# Substitutions in a minibinder against a Fur family regulator

A proline near the amino terminus of the target, a Fur family transcriptional regulator from Actinomycetes, nestles among aromatic side chains of a 77-residue helical minibinder. Around it, the target presents methionines and leucines interspersed with polar groups. All structures and binding outcomes described here are computed predictions, and none has been measured.

Target sequence: MRMTPQRQLVLDALLELEHATPEQVCQRVQRSTPSVNITTVYRTLELLETLGIVRHTHLGHGAPNYSVHEHGHVHLVCHRCGAVIEAPCEVMAELSGTLRDRHGFALDVSHLALSGTCRNCSGAAT

Starting binder: HESREERRRRVRYEFFLMMNAARHRGLPGEEAVRPFFPELTEAEFRQLEREFRAWQRYMRRFRRREHRRYFGGDAAR

Modelled complex:
């Protein structure tokens, strides 16, 4: 894999826009660099998503909406009170590696919610 | 089996992406990125920093060239 001018331009545009469809990214890039076409934008966004740098959400029937992935939070959800705790993705690092190495599974920590009981609901006084 | 050269290209690519993200967030790029590459020696890290700076210089020239090519000379202002 290598960084190219086109890949850099797409990343910069998405960082500026924060949330964008491939068409919106393409329009932003083309304001300064008209030679970049929509096919290049789609391929670049797919590559960046494979690397965990961006993610997408489908909103109905339209093109997917991309954003720069906010590293590296997992959601810890209390099943007693519904509280959501944002934990750094580092808490999942060993598990992610094990799943990849032993099972060939790429854990998507950005979509992961772990169920448990928060400190308040567990009655821990400490 | 990843060769030494393949590993080097992959690490360089990841390093560049991390540096770009740090700069966008206003973080000191070198210090913010170093913890994610603990396997690099100091010499290797400094070399990647130099390569990243050269890449940024290239991209500034590339953007100016593209702008001039399609919009004439108004990029001078």
């Amino acid at each position: 894999m290598r960084m190219t001018p086109q890949r850099q331009l797409v990343l910069d545009a998405l960082l500026e826009l924060e949330h964008a469809t491939p068409e919106q990214v393409c329009q932003r890039v083309q304001r300064s660099t008209p030679s970049v076409n929509i096919t290049t934008v789609y391929r670049t966004l797919e590559l960046l998503e494979t690397l965990g740098i961006v993610r997408h959400t489908h909103l109905g029937h339209g093109a997917p909406n991309y954003s720069v992935h906010e590293h590296g939070h997992v959601h810890l959800v209390c099943h007693r009170c519904g509280a959501v705790i944002e934990a750094p993705c580092e808490v999942m690092a060993e598990l992610s590696g094990t799943l990849r190495d032993r099972h060939g599974f790429a854990l998507d920590v950005s979509h992961l919610a772990l169920s448990g009981t928060c400190r308040n609901c567990s009655g821990a006084a400490t | 089996h990843e060769s030494r050269e393949e590993r080097r290209r992959r690490v360089r690519y990841e390093f560049f992406l991390m540096m770009n993200a740090a700069r966008h967030r206003g973080l000191p790029g070198e210090e913010a990125v170093r913890p994610f590459f603990p396997e690099l020696t100091e010499a290797e890290f400094r070399q990647l920093e130099r390569e990243f700076r050269a890449w940024q210089r290239y991209m500034r020239r590339f953007r100016r060239r593209e702008h001039r090519r399609y919009f004439g000379g108004d990029a001078a202002r």

The proline is target Pro5, enclosed by Trp55, Tyr58, Met59 and Phe62 of binder helix 3. The far end of that helix reaches the target loop from Thr33 to Ser35, while binder helix 1 runs from target Met1 across to Leu15 and Glu16. Each variant is made from, and compared with, the current lead, which is initially the starting binder.

## Arg63Gln

Arg63Gln is predicted to be neutral and is not carried forward. In binder helix 3, Arg63 rests against target Leu9 and forms a salt bridge with Asp12. Glutamine keeps the leucine contact but gives up the bridge. Meanwhile, binder Asn20 and His24 gain hydrogen bonds to Asp12, and Ala21 meets target Leu15, which may compensate.

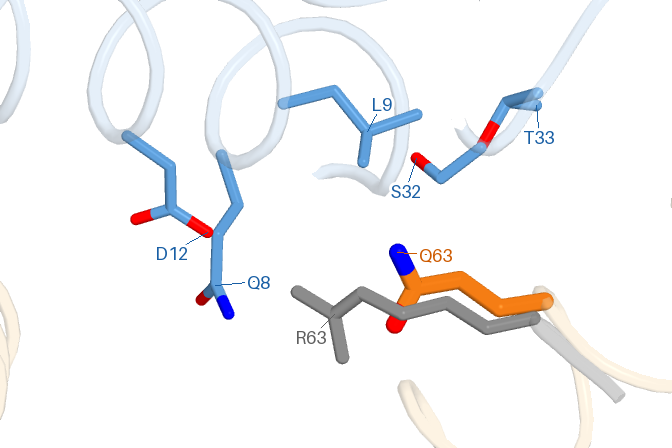
Arg63Gln beside target Leu9 and Asp12, with the old side chain in gray, the new one in orange and target residues in blue. In every panel, a dashed line is a polar contact in that particular model; the description keeps to bonds found in a majority of the models.

## Leu17Gly

The Leu17Gly variant is expected to be a much weaker binder and is set aside. Leu17, in binder helix 1, only grazes target Leu11 and Ile53, yet with glycine there the binder cannot be placed reliably. Glycine removes a hydrophobic side chain and makes the backbone more flexible, so the cost may lie in both interface packing and helix stability.

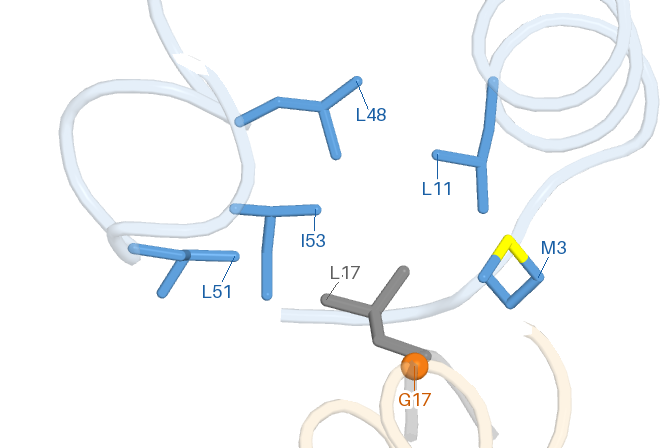
Leu17Gly, superimposed on the lead's pose, near target Leu11, Leu48 and Ile53.

## Arg63His

Arg63His gives a predicted loss, leaving the lead unchanged. Arginine's contacts with target Leu9 and Asp12 give way to an uncertain binding arrangement. Because glutamine is tolerated, losing the salt bridge is an insufficient explanation. Histidine's rigid ring or its lower helix propensity may suit this position poorly.

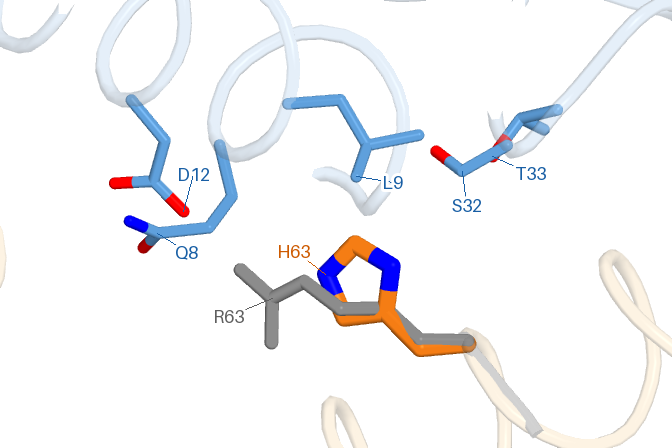
Arg63His, overlaid on the lead's pose, beside target Leu9 and Asp12.

## Arg25Glu

The charge reversal Arg25Glu is predicted to be strongly deleterious and is dropped. Arg25 of binder helix 1 has no consistent target partner in the current lead, and the variant yields no dependable complex, so direct contacts do not explain the result. One possibility is repulsion between the new glutamate and acidic groups in this region of the target.

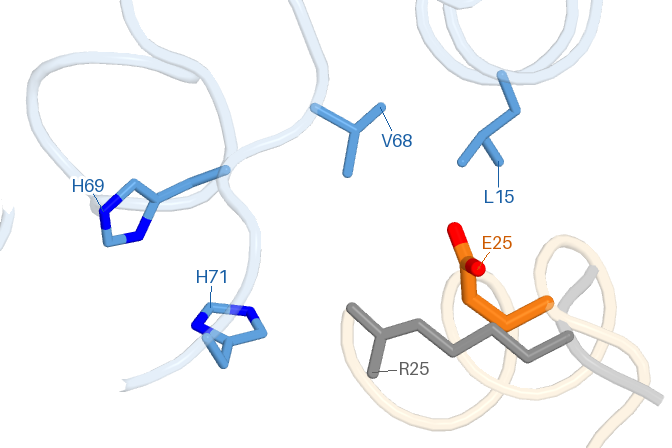
Arg25Glu, placed on the lead's pose, near target Leu15, Val68 and His71.

## Tyr13Arg

A large predicted loss follows from Tyr13Arg, and the lead stands. In binder helix 1, tyrosine lies against target Met1, Arg2 and Met3, whereas the arginine variant has no well-defined placement. A positive charge is plausibly a poor match for a patch made of methionines and another arginine.

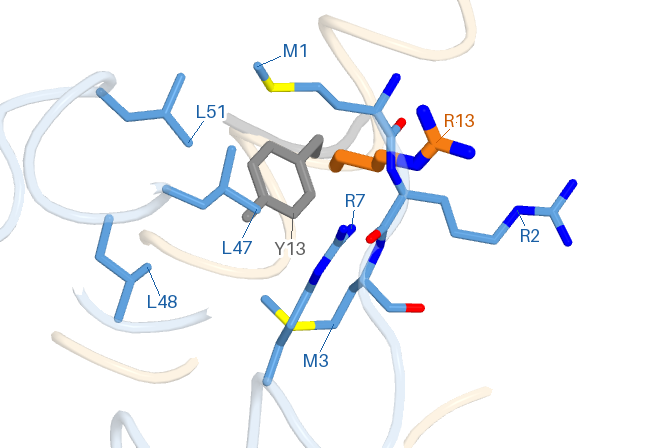
Tyr13Arg, superimposed on the lead's pose, facing target Met1, Arg2 and Met3.

## Arg9Lys

Arg9Lys leaves predicted binding essentially unchanged and is not adopted. Either side chain, projecting from binder helix 1, just brushes target Met1. The exchange preserves a long, positively charged residue, suggesting that arginine's particular head group is dispensable here.

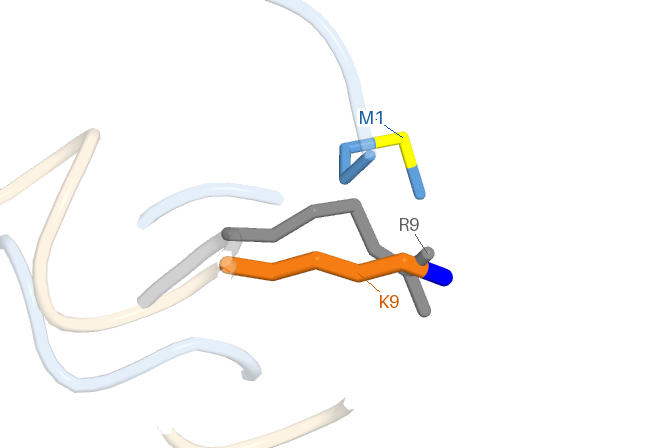
Arg9Lys near target Met1, with the lead overlaid on the variant's pose.

## Trp55Phe and Tyr58Phe

With Trp55Phe and Tyr58Phe together, the design is expected to be a far weaker binder, and neither is kept. Binder Trp55 covers target Met3, Thr4, Pro5 and Gln8 and hydrogen bonds to Gln8, while Tyr58 leans on Pro5. The variant cannot be positioned with confidence. Phenylalanine lacks both tryptophan's ring NH and tyrosine's hydroxyl, so aromatic character alone seems insufficient, although the paired changes cannot be assessed separately.

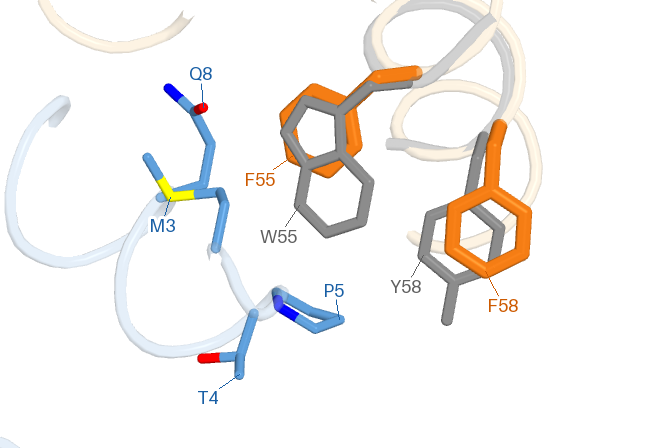
Trp55Phe and Tyr58Phe, overlaid on the lead's pose, around target Pro5 and Gln8.

## Tyr13His and Leu17Met

The combination of Tyr13His and Leu17Met is predicted to be highly deleterious and is discarded. In the lead, binder Tyr13 covers target Met1 through Met3, and Leu17 lightly meets Leu11 and Ile53. No reliable complex emerges for the variant. A smaller, more polar ring and a more flexible aliphatic chain could each loosen the packing, and either or both may be responsible.

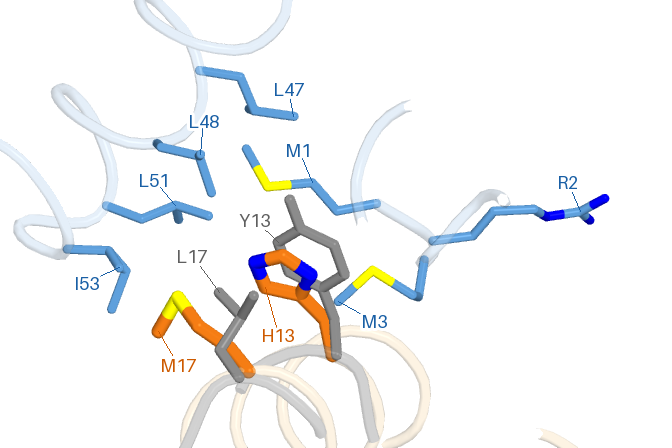
Tyr13His and Leu17Met, placed on the lead's pose, near target Met1, Met3 and Ile53.

## Tyr13Leu

Tyr13Leu is predicted to be beneficial, and this variant becomes the current lead. Leucine retains contact with target Met1 and Met3 but leaves Arg2. Binder Leu17 now settles against target Leu11, and binder Tyr70 gains a hydrogen bond to Ser35. A compact hydrophobic residue may let helix 1 sit more snugly than tyrosine does, without introducing the charge of arginine or the polarity of histidine.

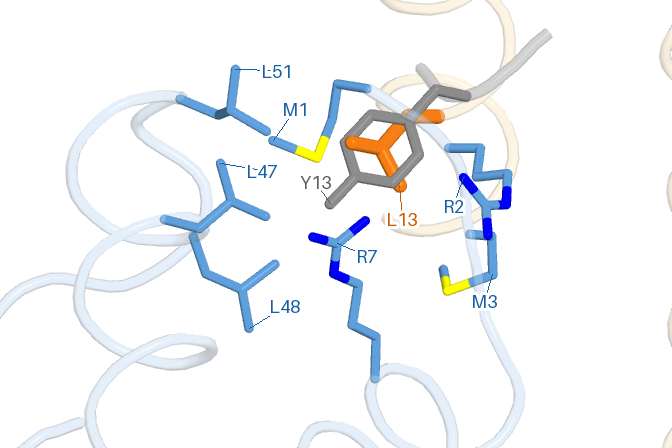
Tyr13Leu among target Met1, Met3, Leu47 and Leu51.

## Met18Arg

Met18Arg brings a large predicted gain and joins Tyr13Leu in the current lead. Methionine at this helix 1 position makes no persistent target contact. Arginine lies against target Ile53 and hydrogen bonds to the backbone of Leu51, probably exploiting both its hydrocarbon stem and its polar tip.

Elsewhere, binder Arg10 gains packing against target Met1, as does binder Asn20 against Gln8. The apparent costs are that Tyr70 loses its hydrogen bond to target Ser35 and binder Arg9 approaches the similarly charged target Arg2.

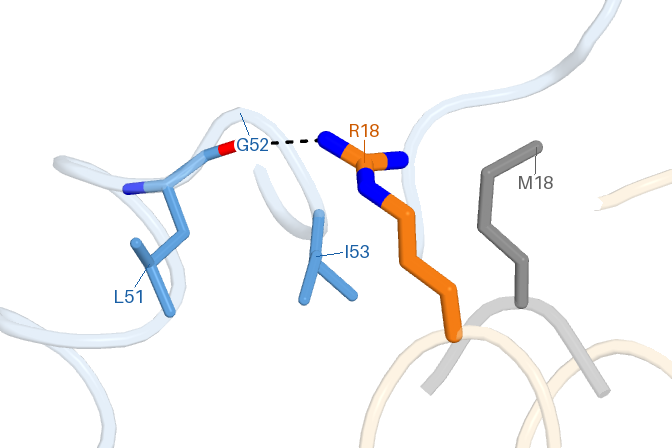
Met18Arg alongside target Leu51, Gly52 and Ile53.

## Phe62Met

The Phe62Met variant is expected to be a much weaker binder, so phenylalanine stays. Its ring, on binder helix 3, presses against target Pro5, and with methionine the binding geometry becomes uncertain. Aromatic faces interact favorably with the ring hydrogens of proline, an interaction that a flexible chain is unlikely to reproduce even when hydrophobic.

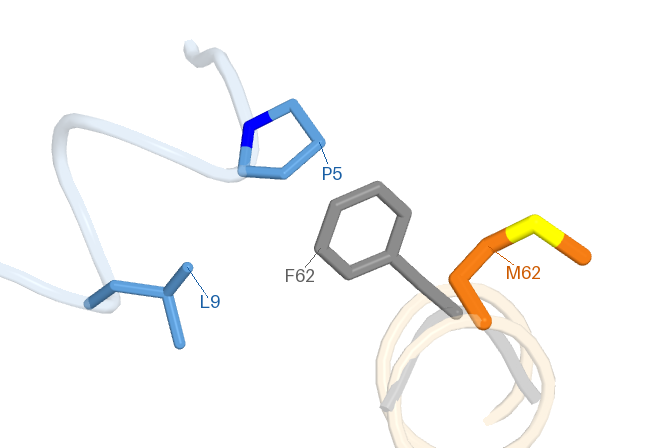
Phe62Met, superimposed on the lead's pose, beside target Pro5 and Leu9.

## His24Leu and Glu66Asp

Together, His24Leu and Glu66Asp produce a large predicted loss, and both are left behind. In binder helix 1, His24 touches target Leu15 and Glu16, whereas leucine touches Asp12 and Leu15. In helix 3, either acid at position 66 meets target Thr33. Binder Phe71 loses target Ser32, although Leu13 gains target Leu51 and Arg25 gains target Leu15.

These modest changes do not clearly explain so large an effect. A nonpolar group beside Asp12 could contribute, as could aspartate's poor helix propensity, but neither substitution is isolated.

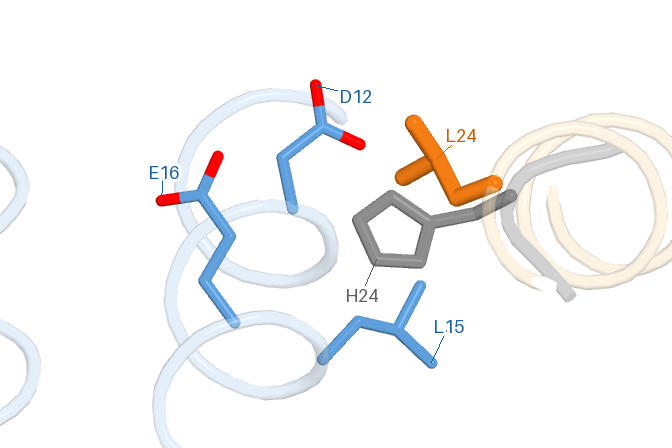
His24Leu near target Asp12, Leu15 and Glu16.

## Trp55His

Trp55His is predicted to be strongly deleterious, and the lead keeps tryptophan. Histidine preserves the hydrogen bond to target Gln8 and the contact with Met3 but no longer covers Thr4 or Pro5. Binder Arg10 also loses target Met1, and Arg9 is no longer close to target Arg2. Since the hydrogen bond survives, the broad surface of tryptophan appears to be an important part of its contribution.

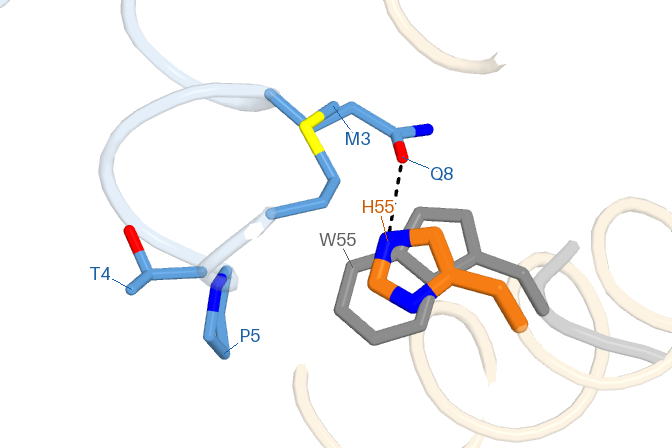
Trp55His beside target Met3, Thr4, Pro5 and Gln8.

## Phe36Leu

Predicted binding holds steady with Phe36Leu, which is not retained. Phe36, in binder helix 2, touches target His71, while leucine finds no lasting partner. This contact therefore seems to contribute little, a reminder that touching the target does not by itself make a residue important.

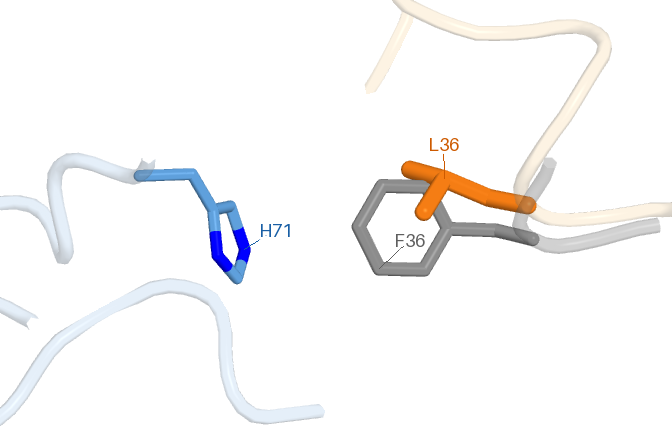
Phe36Leu near target His71.

## Leu13Arg

Leu13Arg incurs a large predicted loss and is rejected. In the current lead, binder Leu13 sits against target Met1, Met3 and Leu47. Arginine instead meets Met1 and Ile53, and the binder shifts: its Arg10 leaves target Met1, its Phe16 leaves Met3, and its Arg9 moves away from Arg2. As with Tyr13Arg, the likely difficulty is fitting a long, charged side chain into a largely hydrophobic patch.

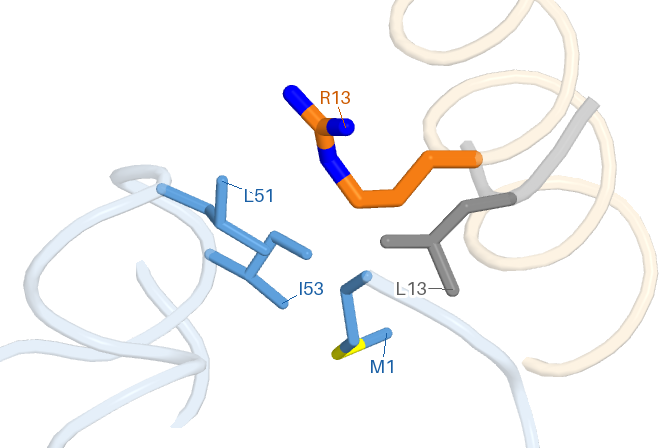
Leu13Arg near target Met1, Leu51 and Ile53, with the lead overlaid on the variant's pose.

## Asn20Met

Asn20Met is predicted to be neutral, so the lead is unchanged. Asparagine, in binder helix 1, touches target Gln8 and hydrogen bonds to Gln8 and Asp12. Methionine forfeits those bonds but lies against Gln8 and Leu11, while binder Arg10 loses target Met1. At this boundary between polar and nonpolar surface, hydrophobic packing appears roughly to balance the lost interactions.

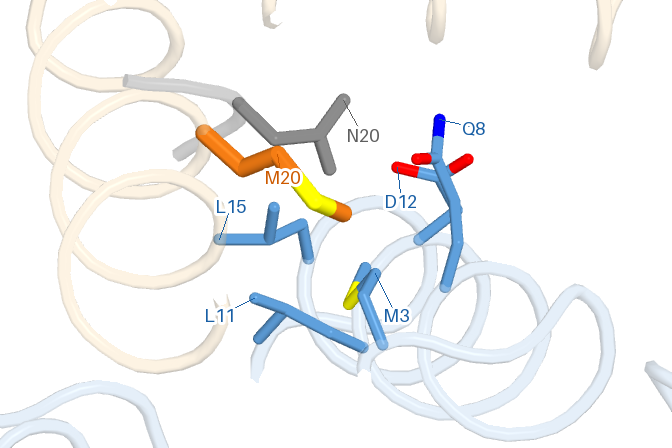
Asn20Met facing target Gln8, Leu11 and Asp12.

## Asn20Tyr and Ala21Ile

The variant carrying Asn20Tyr and Ala21Ile is expected to be a stronger binder and becomes the current lead. Tyrosine gives up asparagine's hydrogen bond to target Gln8, keeps one to Asp12, and spreads across Gln8, Leu11, Asp12 and Leu15. Next to it, alanine scarcely reaches target Leu15, whereas isoleucine engages Leu11, Leu15 and Val68. Binder Arg10 and Leu13 gain contact with target Leu51, though Arg18 loses its hydrogen bond to that residue's backbone.

Fuller coverage of the target's hydrophobic surface plausibly explains the improvement, but the credit belongs to the pair.

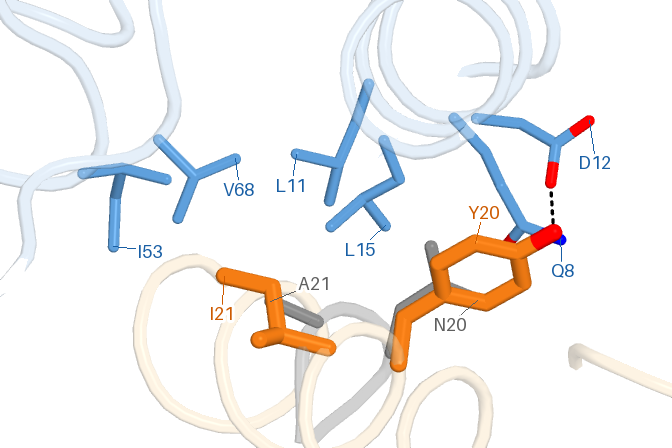
Asn20Tyr and Ala21Ile against target Leu11, Asp12, Leu15 and Val68.

## Arg9Met

A large predicted loss accompanies Arg9Met, and arginine is retained. Binder Arg9 only skims target Met1, yet the variant has no trustworthy bound arrangement, a result the contacts do not explain. Since lysine is tolerated in the starting binder, a charged or polar residue here may support the binder's own structure.

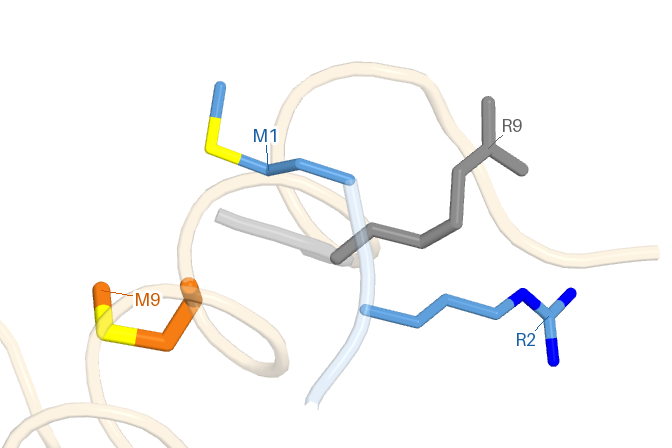
Arg9Met, placed on the lead's pose, near target Met1 and Arg2.

## The resulting design

The best design overall carries Tyr13Leu, Met18Arg, Asn20Tyr and Ala21Ile. It is expected to be a much stronger binder than the starting sequence, and its interface is modelled with confidence.

Final binder: HESREERRRRVRLEFFLRMYIARHRGLPGEEAVRPFFPELTEAEFRQLEREFRAWQRYMRRFRRREHRRYFGGDAAR

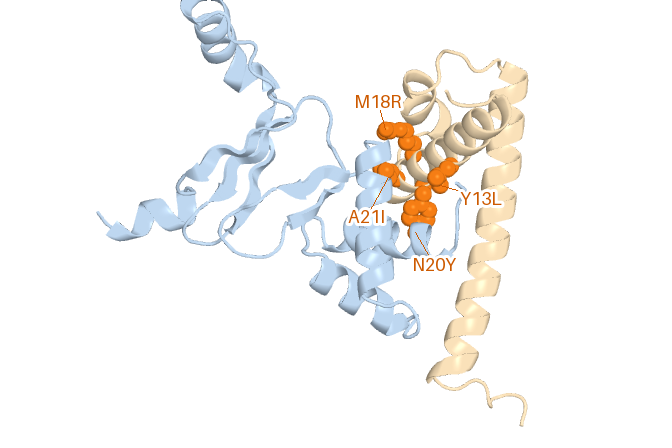
The whole final complex, with the target in pale blue, the binder in pale orange and side chains that differ from the start as orange spheres.

## What this target wants from a binder

Along binder helix 1, the predictions favor hydrophobic side chains: leucine at 13 against target Met1, Met3 and Leu51, and leucine at 17 against Met3, Leu11, Leu48 and Ile53. Tyrosine at 20 paired with isoleucine at 21 extends the coverage to target Leu15 and Val68 while keeping a hydrogen bond to Asp12. Flanking this strip, they favor arginine at 18 beside target Ile53, arginine at 25, which forms a salt bridge with target Glu70 in the final model, and arginine or lysine at 9.

On binder helix 3, the predictions favor keeping Trp55, Tyr58, Met59 and Phe62 around target Pro5, with the clearest evidence for a large ring at 55 and an aromatic face at 62. The binder's Phe36 contact and Arg63 salt bridge appear dispensable. The changes to avoid are arginine at 13, glycine at 17, glutamate at 25, methionine at 9 or 62, and histidine at 55 or 63, along with the pairs Trp55Phe and Tyr58Phe, Tyr13His and Leu17Met, and His24Leu and Glu66Asp.